Scientist: The target is the CRISPR-associated endoribonuclease Cas2: MILISYDIQDDKLRTKFSKYIKRFGHRLQYSVYEIDNSERILDNIITDINNNFMDKFSEADSVLIIKLSKTCDVIRMGYAIHEESDIVIV

The starting binder is this nanobody: QLQLVESGGGLVQAGGSMRLSCAASGTSGYILMGWHRQAPGKQRELVARIFRGEVYYDDSVKGRFTISRDNTKNTVYLQMNSLKVEDTAVYYCAAGDMLTSGLVITFRKYWGQGTQVTVSS

Folding the sequences together gives this model.
């Protein structure tokens, strides 16, 4: 599992980044995404951050990528599941 | 942690040349570095950037400006030739830091204080 957390101040840039990341995974909560553990996907994301997003970042902006093992425990609390999908086929 | 110190701005006649310098202090193993500018009443725009030897230029400066980097001094330069009045702006050095520590990758952005470049006709 790969976690991506970001803190992006500008609303339009933040929305653009979240739409981009959503192509590869699922939102866990605001500005935190879970992505499949694929080196190809990770390499693409790193390349796109450097080429398409970094130029627009302010000093208050950051992106954090954490590579987690399959055996890590993820504990979710509160109502975040109701706001974002667990994508359910309807 | 990462600090950027710009130098080299000032007043120049149209058609003249100027070189900007930006020294990065602090510890970073790998930095995307570049120059942005902000003219009065306009938004800050990317002028040029360099990352792992790959360079990018805005179309408005292509062929006139050259970005280069001295990795031994951790310094980036912007050589500006054939300057036009439209190049008048505050020029900001910028650095994008991609730091890898074990399983964690962090992206951060840093900005210099800006240096005024004024091109008179």
């Amino acid at each position: 599992m790969i976690l991506i957390s970001y803190d992006i101040q500008d609303d339009k840039l933040r929305t653009k980044f979240s739409k981009y990341i959503k192509r590869f995974g699922h939102r866990l909560q605001y500005s935190v995404y879970e992505i499949d553990n694929s080196e190809r996907i990770l390499d693409n994301i790193i390349t796109d951050i450097n080429n398409n997003f970094m130029d627009k970042f302010s000093e208050a902006d950051s992106v954090l990528i954490i590579k987690l093992s399959k055996t890590c425990d993820v504990i979710r609390m509160g109502y975040a599941i109701h706001e974002e999908s667990d994508i359910v086929i309807v | 942690q990462l600090q950027l110190v710009e130098s080299g701005g000032g007043l120049v006649q149209a058609g003249g040349s100027m070189r900007l310098s930006c020294a990065a202090s602090g510890t970073s193993g790998y930095i995307l570095m570049g120059w942005h500018r902000q003219a009065p009443g306009k938004q800050r725009e990317l002028v040029a950037r360099i990352f792992r030897g790959e360079v990018y230029y805005d179309d408005s400066v292509k062929g006139r400006f050259t970005i280069s980097r001295d990795n031994t001094k951790n310094t980036v330069y912007l050589q500006m030739n054939s300057l036009k009045v439209e190049d008048t702006a505050v020029y900001y050095c910028a650095a994008g830091d991609m730091l890898t520590s074990g399983l964690v990758i962090t992206f951060r952005k840093y900005w210099g204080q800006g240096t005024q470049v004024t091109v008179s006709s």

None of these binders has been made or tested, so every structure and binding effect is a prediction.

Numbering sequentially along each chain, does F107→L with K109→L make the nanobody a better binder?

Colleague: No, it is predicted to be a far worse one. In the starting CDR3, F107 rests against the target's I46, I49, M54, V63 and I65, while K109 hydrogen-bonds to the backbone of target M54 and touches F57. The variant has no reliable modelled pose, and the loss cannot be pinned on either replacement alone. The starting design remains our baseline.

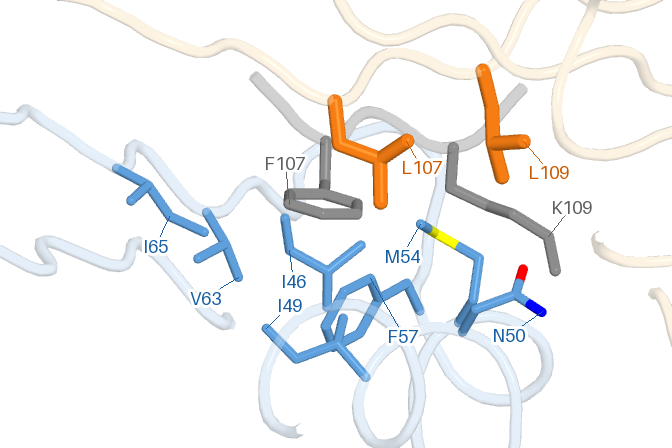
F107→L and K109→L near target I46, I49, M54, F57 and V63, with old side chains in gray, new ones in orange and target residues in blue. Throughout, dashed lines are the polar contacts of just the one model drawn; the text follows the consensus of the predictions, so the two can differ.

Scientist: If we make I105→W and F107→S, do we lose affinity?

Colleague: Yes, predicted affinity falls sharply. These CDR3 residues pair backbone to backbone with a target strand, at I65 and V63 respectively. The variant cannot be placed with confidence. Serine may be too small and polar for the hydrophobic patch, or tryptophan too bulky beside the strand.

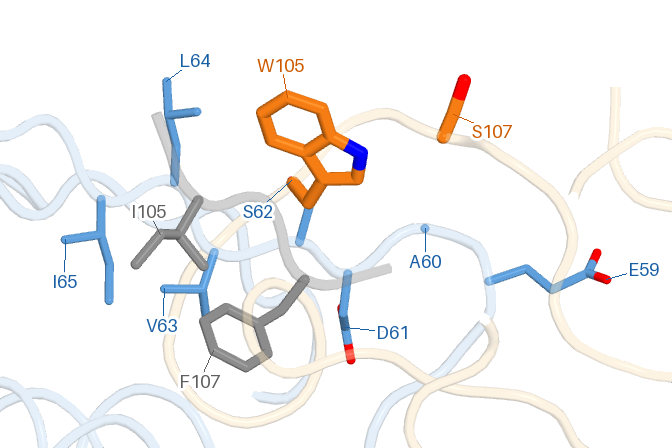
F107→S and I105→W, laid onto the baseline's pose, along target S62, V63, L64 and I65.

Scientist: Should the variant with F51→Y and L103→D be considered a downgrade from the baseline?

Colleague: No, it is a predicted upgrade, and both replacements enter the baseline. In CDR2, Y51 lies against target N50 as phenylalanine does. In CDR3, D103 keeps the packing and backbone hydrogen bond with target K67. A negative charge near that lysine could help, as could a hydroxyl near the polar helix surface, but the unchanged contacts do not explain the gain.

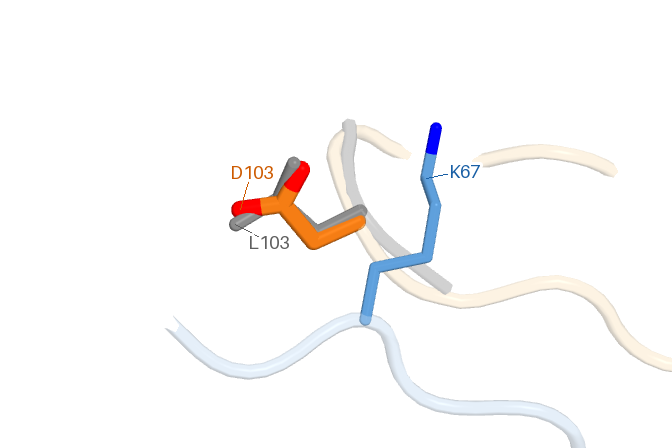
L103→D beside target K67.

Scientist: How would R108→Y change the binder's engagement with the target?

Colleague: It greatly weakens predicted engagement. R108, in CDR3, only grazes the target's M54, E59, D61 and S62, yet tyrosine here leaves no convincing pose. This single replacement shows that light contacts can belong to an important residue. Arginine's positive charge plausibly suits the acidic target loop containing E59 and D61.

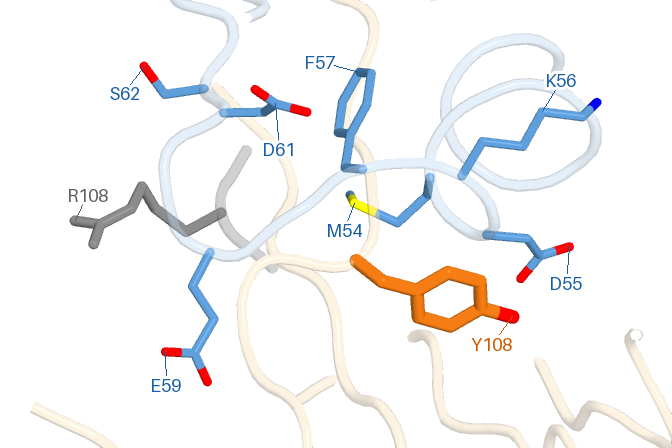
R108→Y, laid onto the baseline's pose, near target M54, E59, D61 and S62.

Scientist: How's binding affected by V55→P with F107→L?

Colleague: Very positively, in the prediction, and this becomes the baseline. The binder's position 55, in CDR2, has no lasting target contact with either residue. L107 keeps the backbone bond to target V63, but its packing narrows to I49 and V63. Meanwhile, binder Y51 reaches target T47, and R108 gains a hydrogen bond to the backbone of target E59.

The smaller leucine may let the binder settle better, or proline may stiffen CDR2. Since F107→L also appears in the first variant, suspicion there shifts toward K109→L, although the backgrounds differ.

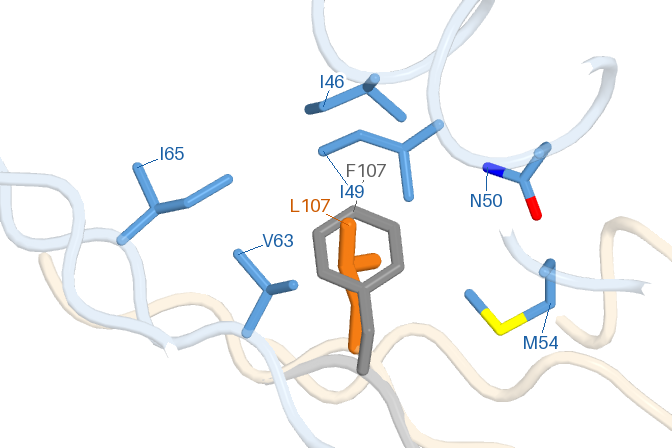
F107→L among target I46, I49, M54, V63 and I65.

Scientist: Is L32→I with R108→M expected to enhance or reduce affinity?

Colleague: It is expected to reduce it greatly. In the baseline, L32 of CDR1 leans on target N50 and M54, while R108 bonds to the target's E59 backbone and touches S62. No trustworthy pose emerges for the variant. Methionine, like tyrosine, removes the charge at 108, which may be the cause, though the branching of I32 could also matter.

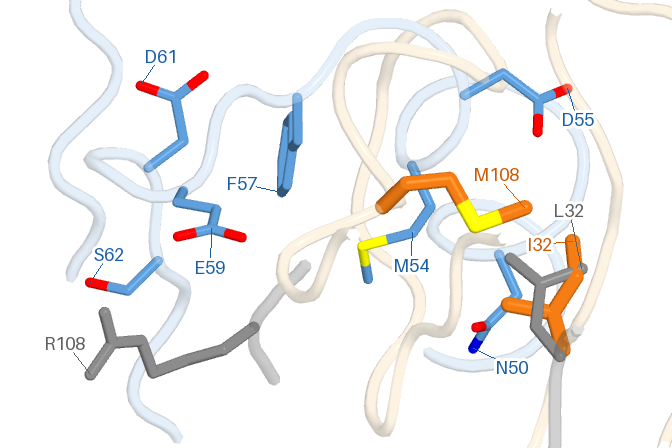
R108→M and L32→I, laid onto the baseline's pose, with target N50, M54, E59 and S62.

Scientist: Does K109→N with Y110→I make this a better binder?

Colleague: No, a far worse one by prediction. N109 preserves the lysine's hydrogen bond to the target's M54 backbone and its packing against M54 and F57. Next door in CDR3, I110 gives up a faint contact with target E59. The clearer losses lie elsewhere: binder I31 leaves target N50, L107 stops packing against target V63, and R108 loses its bond to target E59. That suggests a shift in how the loops sit.

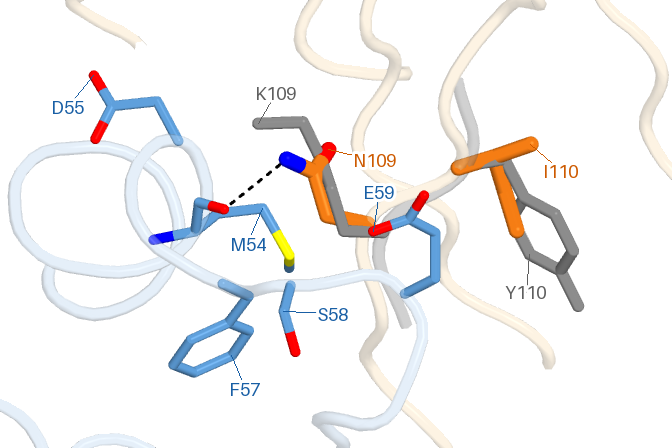
K109→N and Y110→I near target M54, D55, F57 and E59.

Scientist: If we make I31→Y and R49→N, do we lose affinity?

Colleague: Yes, computed affinity falls. In CDR1, I31 touches target N50, whereas Y31 finds no stable partner. In CDR2, R49 forms a salt bridge with target D55 and a hydrogen bond to the N51 backbone, while N49 manages only a hydrogen bond to D55. Losing arginine's charge and reach probably costs something, as may the lost CDR1 packing.

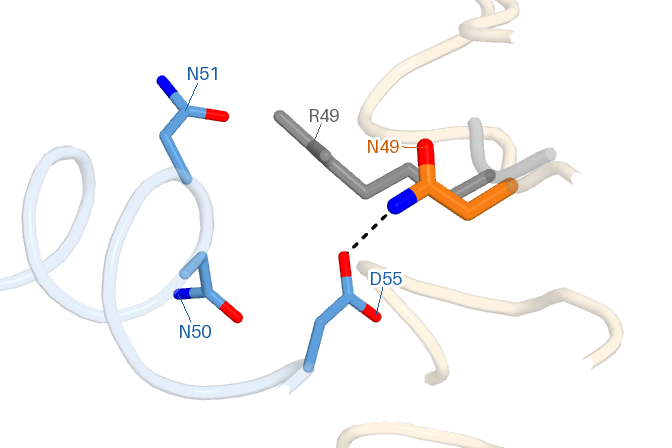
R49→N beside target N50, N51 and D55.

Scientist: Should we count I105→E with Y110→L as a downgrade from the baseline?

Colleague: Yes, a large predicted downgrade. The baseline's I105 pairs with the backbone of target I65, and Y110 just brushes target E59. The variant's placement is too uncertain to give contacts. Glutamate could still form a backbone bond, but its charge may be unwelcome near the target's hydrophobic L42, I46 and I65. Losing the ring at 110 may contribute too.

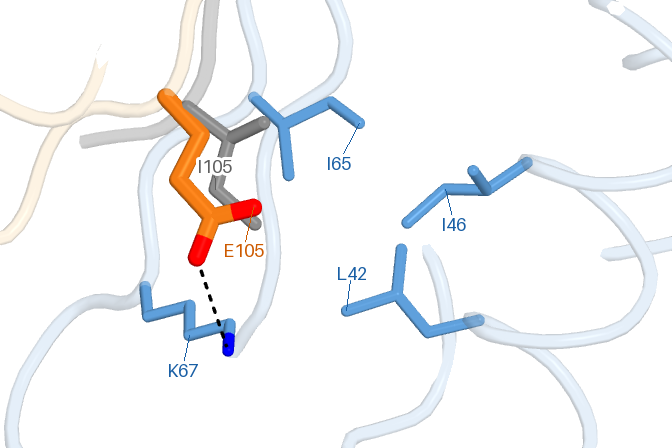
I105→E near target L42, I46, I65 and K67.

Scientist: How would Y51→H with I105→W change engagement?

Colleague: It weakens modelled engagement severely. Y51 hydrogen-bonds to target T47 and lies against T47 and N50, while I105 holds the target strand at I65. The variant adopts no dependable pose. Both variants containing W105 fare badly, which hints at crowding, but each carries a second replacement.

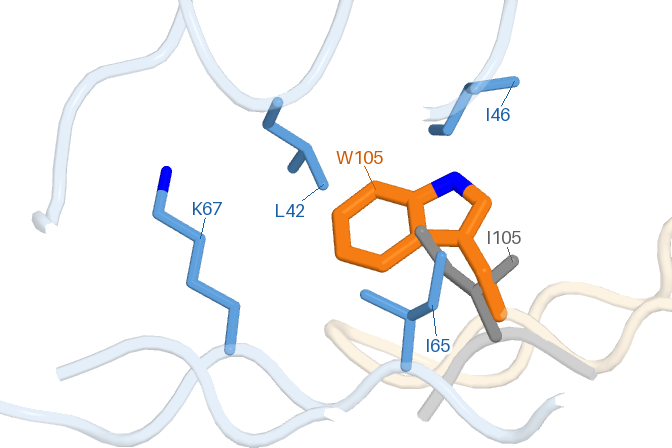
I105→W near target L42, I46, I65 and K67.

Scientist: How's binding affected by D97→L?

Colleague: Positively, according to the prediction, so L97 joins the baseline. Neither residue at this CDR3 position contacts the target consistently. The binder even loses the packing of L32 on target N50 and of V104 on target I66, so contacts do not account for the gain. Removing a negative charge might help against an acidic site, or leucine might support the loop's shape.

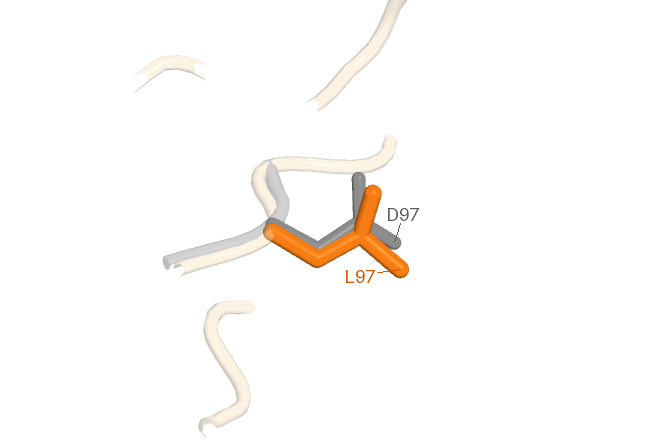
D97→L, with no target residue close enough to be drawn.

Scientist: Is I31→L with Y110→N expected to be affinity-enhancing or affinity-reducing?

Colleague: It is expected to be reducing. I31 sits against target N50, but L31 only skims target I46. N110 brushes target E59 much as tyrosine does. The lost CDR1 packing is one possible cause, though tyrosine could also be supporting CDR3 from within.

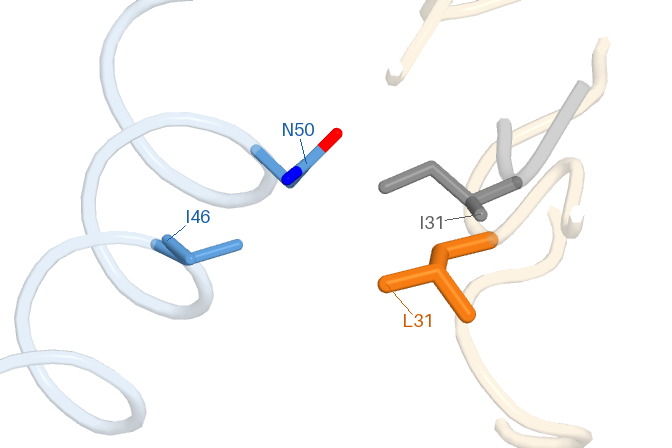
I31→L beside target I46 and N50.

Scientist: Do R108→H and K109→G make it a better binder?

Colleague: No, the prediction is far worse. In the baseline, R108 bonds to the target's E59 backbone. K109 bonds to the target's M54 backbone, packs against M54 and F57, and forms a salt bridge with D55. The variant has no credible pose. Removing two long, positive side chains probably undermines the hold on this acidic stretch, and glycine may loosen CDR3.

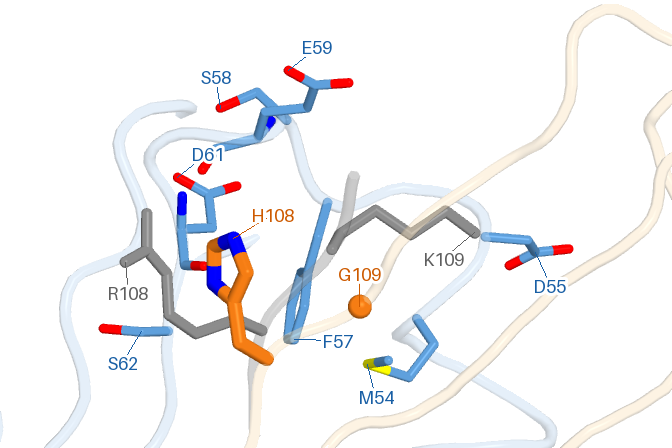
R108→H and K109→G near target M54, D55, F57, E59 and D61.

Scientist: If we make I31→S and K109→M, do we lose affinity?

Colleague: Yes, it is predicted to fall. S31 trades packing on target N50 for a hydrogen bond to it. M109 still touches target M54, as L107 now does, but loses the backbone bond there, the F57 contact and the D55 salt bridge. Methionine resembles lysine's greasy stem without its charged tip, so that tip may matter, though S31 could share the blame.

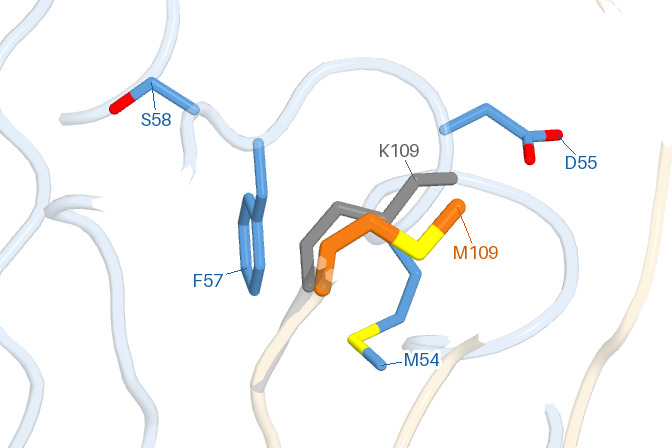
K109→M beside target M54, D55 and F57.

Scientist: Would Y51→F be a downgrade from the baseline?

Colleague: No, it is essentially a lateral move in the prediction, and the baseline keeps Y51. Both rings lie against target T47 and N50, and phenylalanine also reaches N51. The binder's R49 and R52 gain hydrogen bonds to target N51 and T47 respectively, and L32 regains target N50, without net benefit. The hydroxyl appears dispensable here.

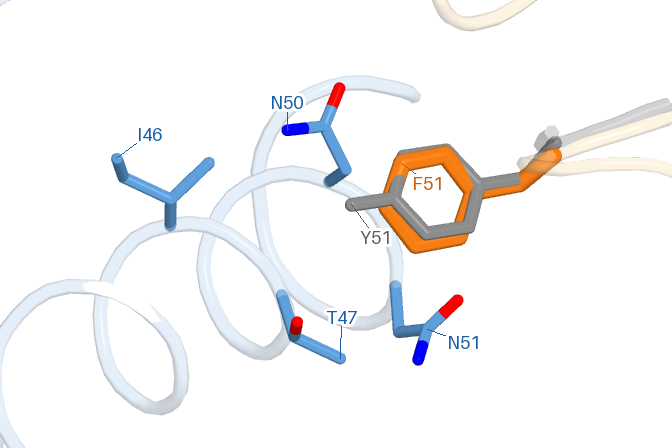
Y51→F beside target T47, N50 and N51.

Scientist: How would Y30→V with L32→S change engagement with the target?

Colleague: It strengthens predicted engagement, and both CDR1 replacements carry forward. Position 30 makes no persistent target contact either way. S32 exchanges leucine's packing on target M54 for a hydrogen bond to N50. The binder's R49 now bonds to the side chain of target N51 instead of its backbone, Y51 also reaches that asparagine, and V104 recovers target I66.

Against that, framework L46 leaves target D55, and K109 loses its bond to the target's M54 backbone. A small polar residue may suit the amide of target N50, but V30 could contribute indirectly.

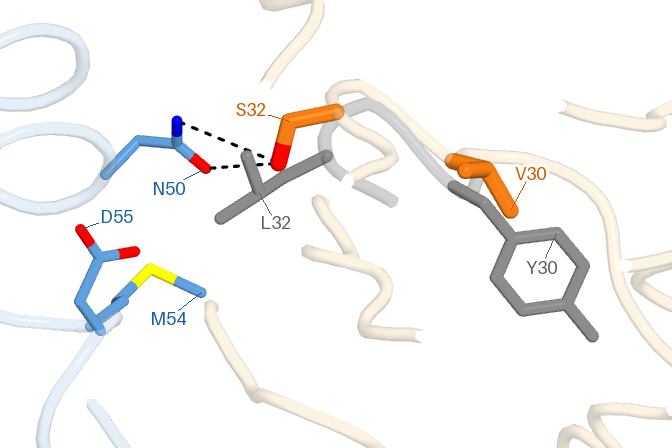
L32→S and Y30→V with target N50, M54 and D55.

Scientist: How's binding affected by Y51→A with D103→P?

Colleague: Negatively, as modelled. Y51 hydrogen-bonds to target T47 and covers T47, N50 and N51, whereas alanine hardly reaches N50. Binder R49 loses its bond to target N51 and R52 its salt bridge with target D43, although L46 returns to target D55. P103 preserves both the backbone bond and the packing with target K67, so the missing ring is the likelier cause.

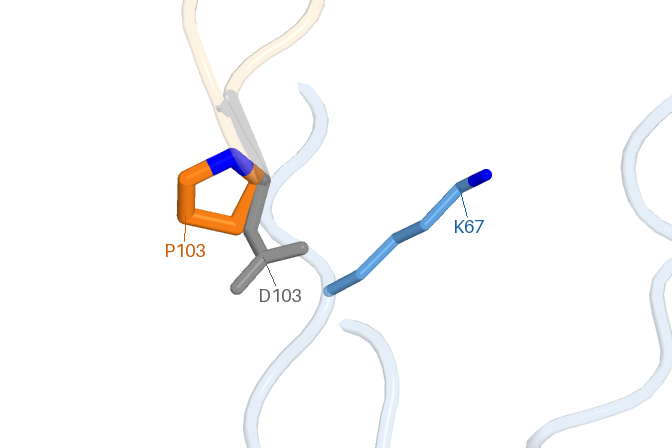
D103→P beside target K67.

Scientist: Is I31→F expected to enhance affinity or reduce it?

Colleague: It is expected to do neither, so I31 stays. Phenylalanine keeps the contact with target N50 and adds M54, while binder Y51 slips off target N51. There seems to be room for a ring, but no net reward.

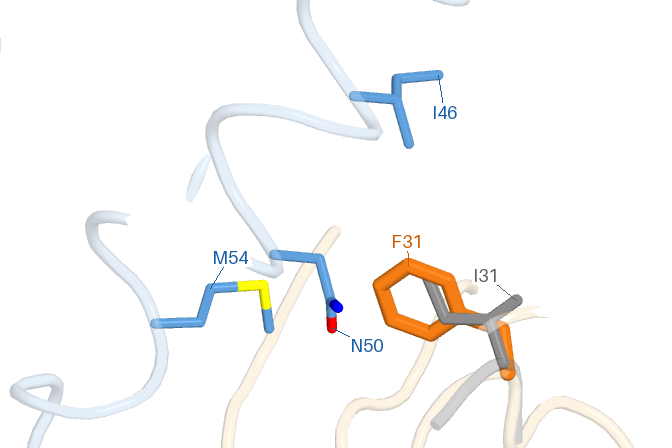
I31→F near target I46, N50 and M54.

Scientist: Does D103→L make this a better binder?

Colleague: No, it is predicted to be about the same, and D103 stays. Leucine retains the backbone bond to target K67 but loses the packing there, and binder T106 takes over from V104 against target L64. The charge at 103 therefore seems unimportant. Reversing either F51→Y or L103→D alone changes little in these later baselines, so their earlier joint gain cannot be assigned to one of them.

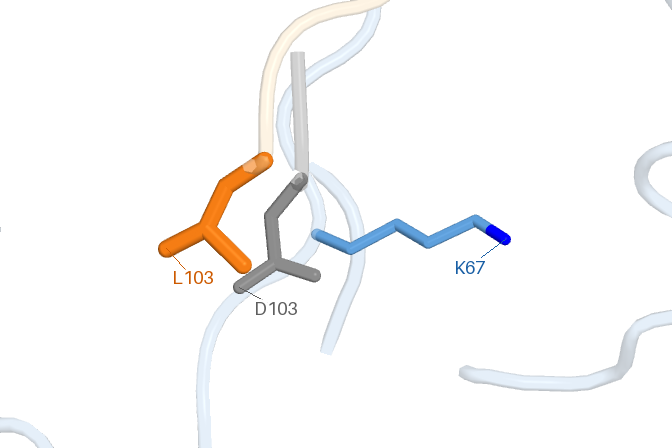
D103→L beside target K67.

Scientist: Which design is best overall?

Colleague: The current baseline, carrying Y30→V, L32→S, F51→Y, V55→P, D97→L, L103→D and F107→L. It is predicted to bind far better than the start, with a confidently modelled interface. Its sequence is: QLQLVESGGGLVQAGGSMRLSCAASGTSGVISMGWHRQAPGKQRELVARIYRGEPYYDDSVKGRFTISRDNTKNTVYLQMNSLKVEDTAVYYCAAGLMLTSGDVITLRKYWGQGTQVTVSS

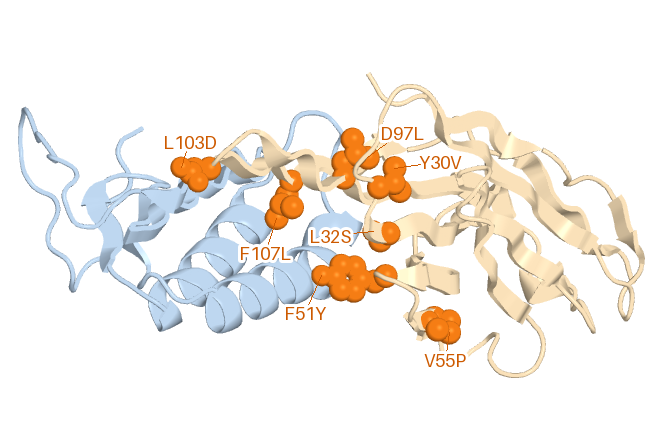
The whole final complex, with the target in pale blue, the binder in pale orange and side chains that differ from the start as orange spheres.

Scientist: What does this target want from a binder?

Colleague: The predictions favor a CDR3 that runs along the target strand, with the backbones of binder residues 103, 105 and 107 bonding to target K67, I65 and V63. Position 103 accepts aspartate or leucine. Medium-sized hydrophobic residues suit the rest: V104 against target L64 and I66, I105 against I65, and L107 against I46, I49 and V63.

They also favor long, positive side chains facing the target's acidic residues. Binder R49 and K109 pair with target D55, R52 pairs with target D43, and R108 reaches the target's E59 backbone. Framework H36 and W111 add packing on target D55, though no variant probes them. Along the target helix, an aromatic ring at binder position 51 covers T47, N50 and N51, while isoleucine or phenylalanine at 31 and serine at 32 meet target N50. Away from direct contact, leucine is preferred over aspartate at 97.

The predictions argue most directly against replacing R108. From paired replacements, and so with less certainty, they also disfavor removing the charge at 49 or 109, putting tryptophan or glutamate at 105, shrinking 107 to serine or 51 to alanine, and giving up Y110.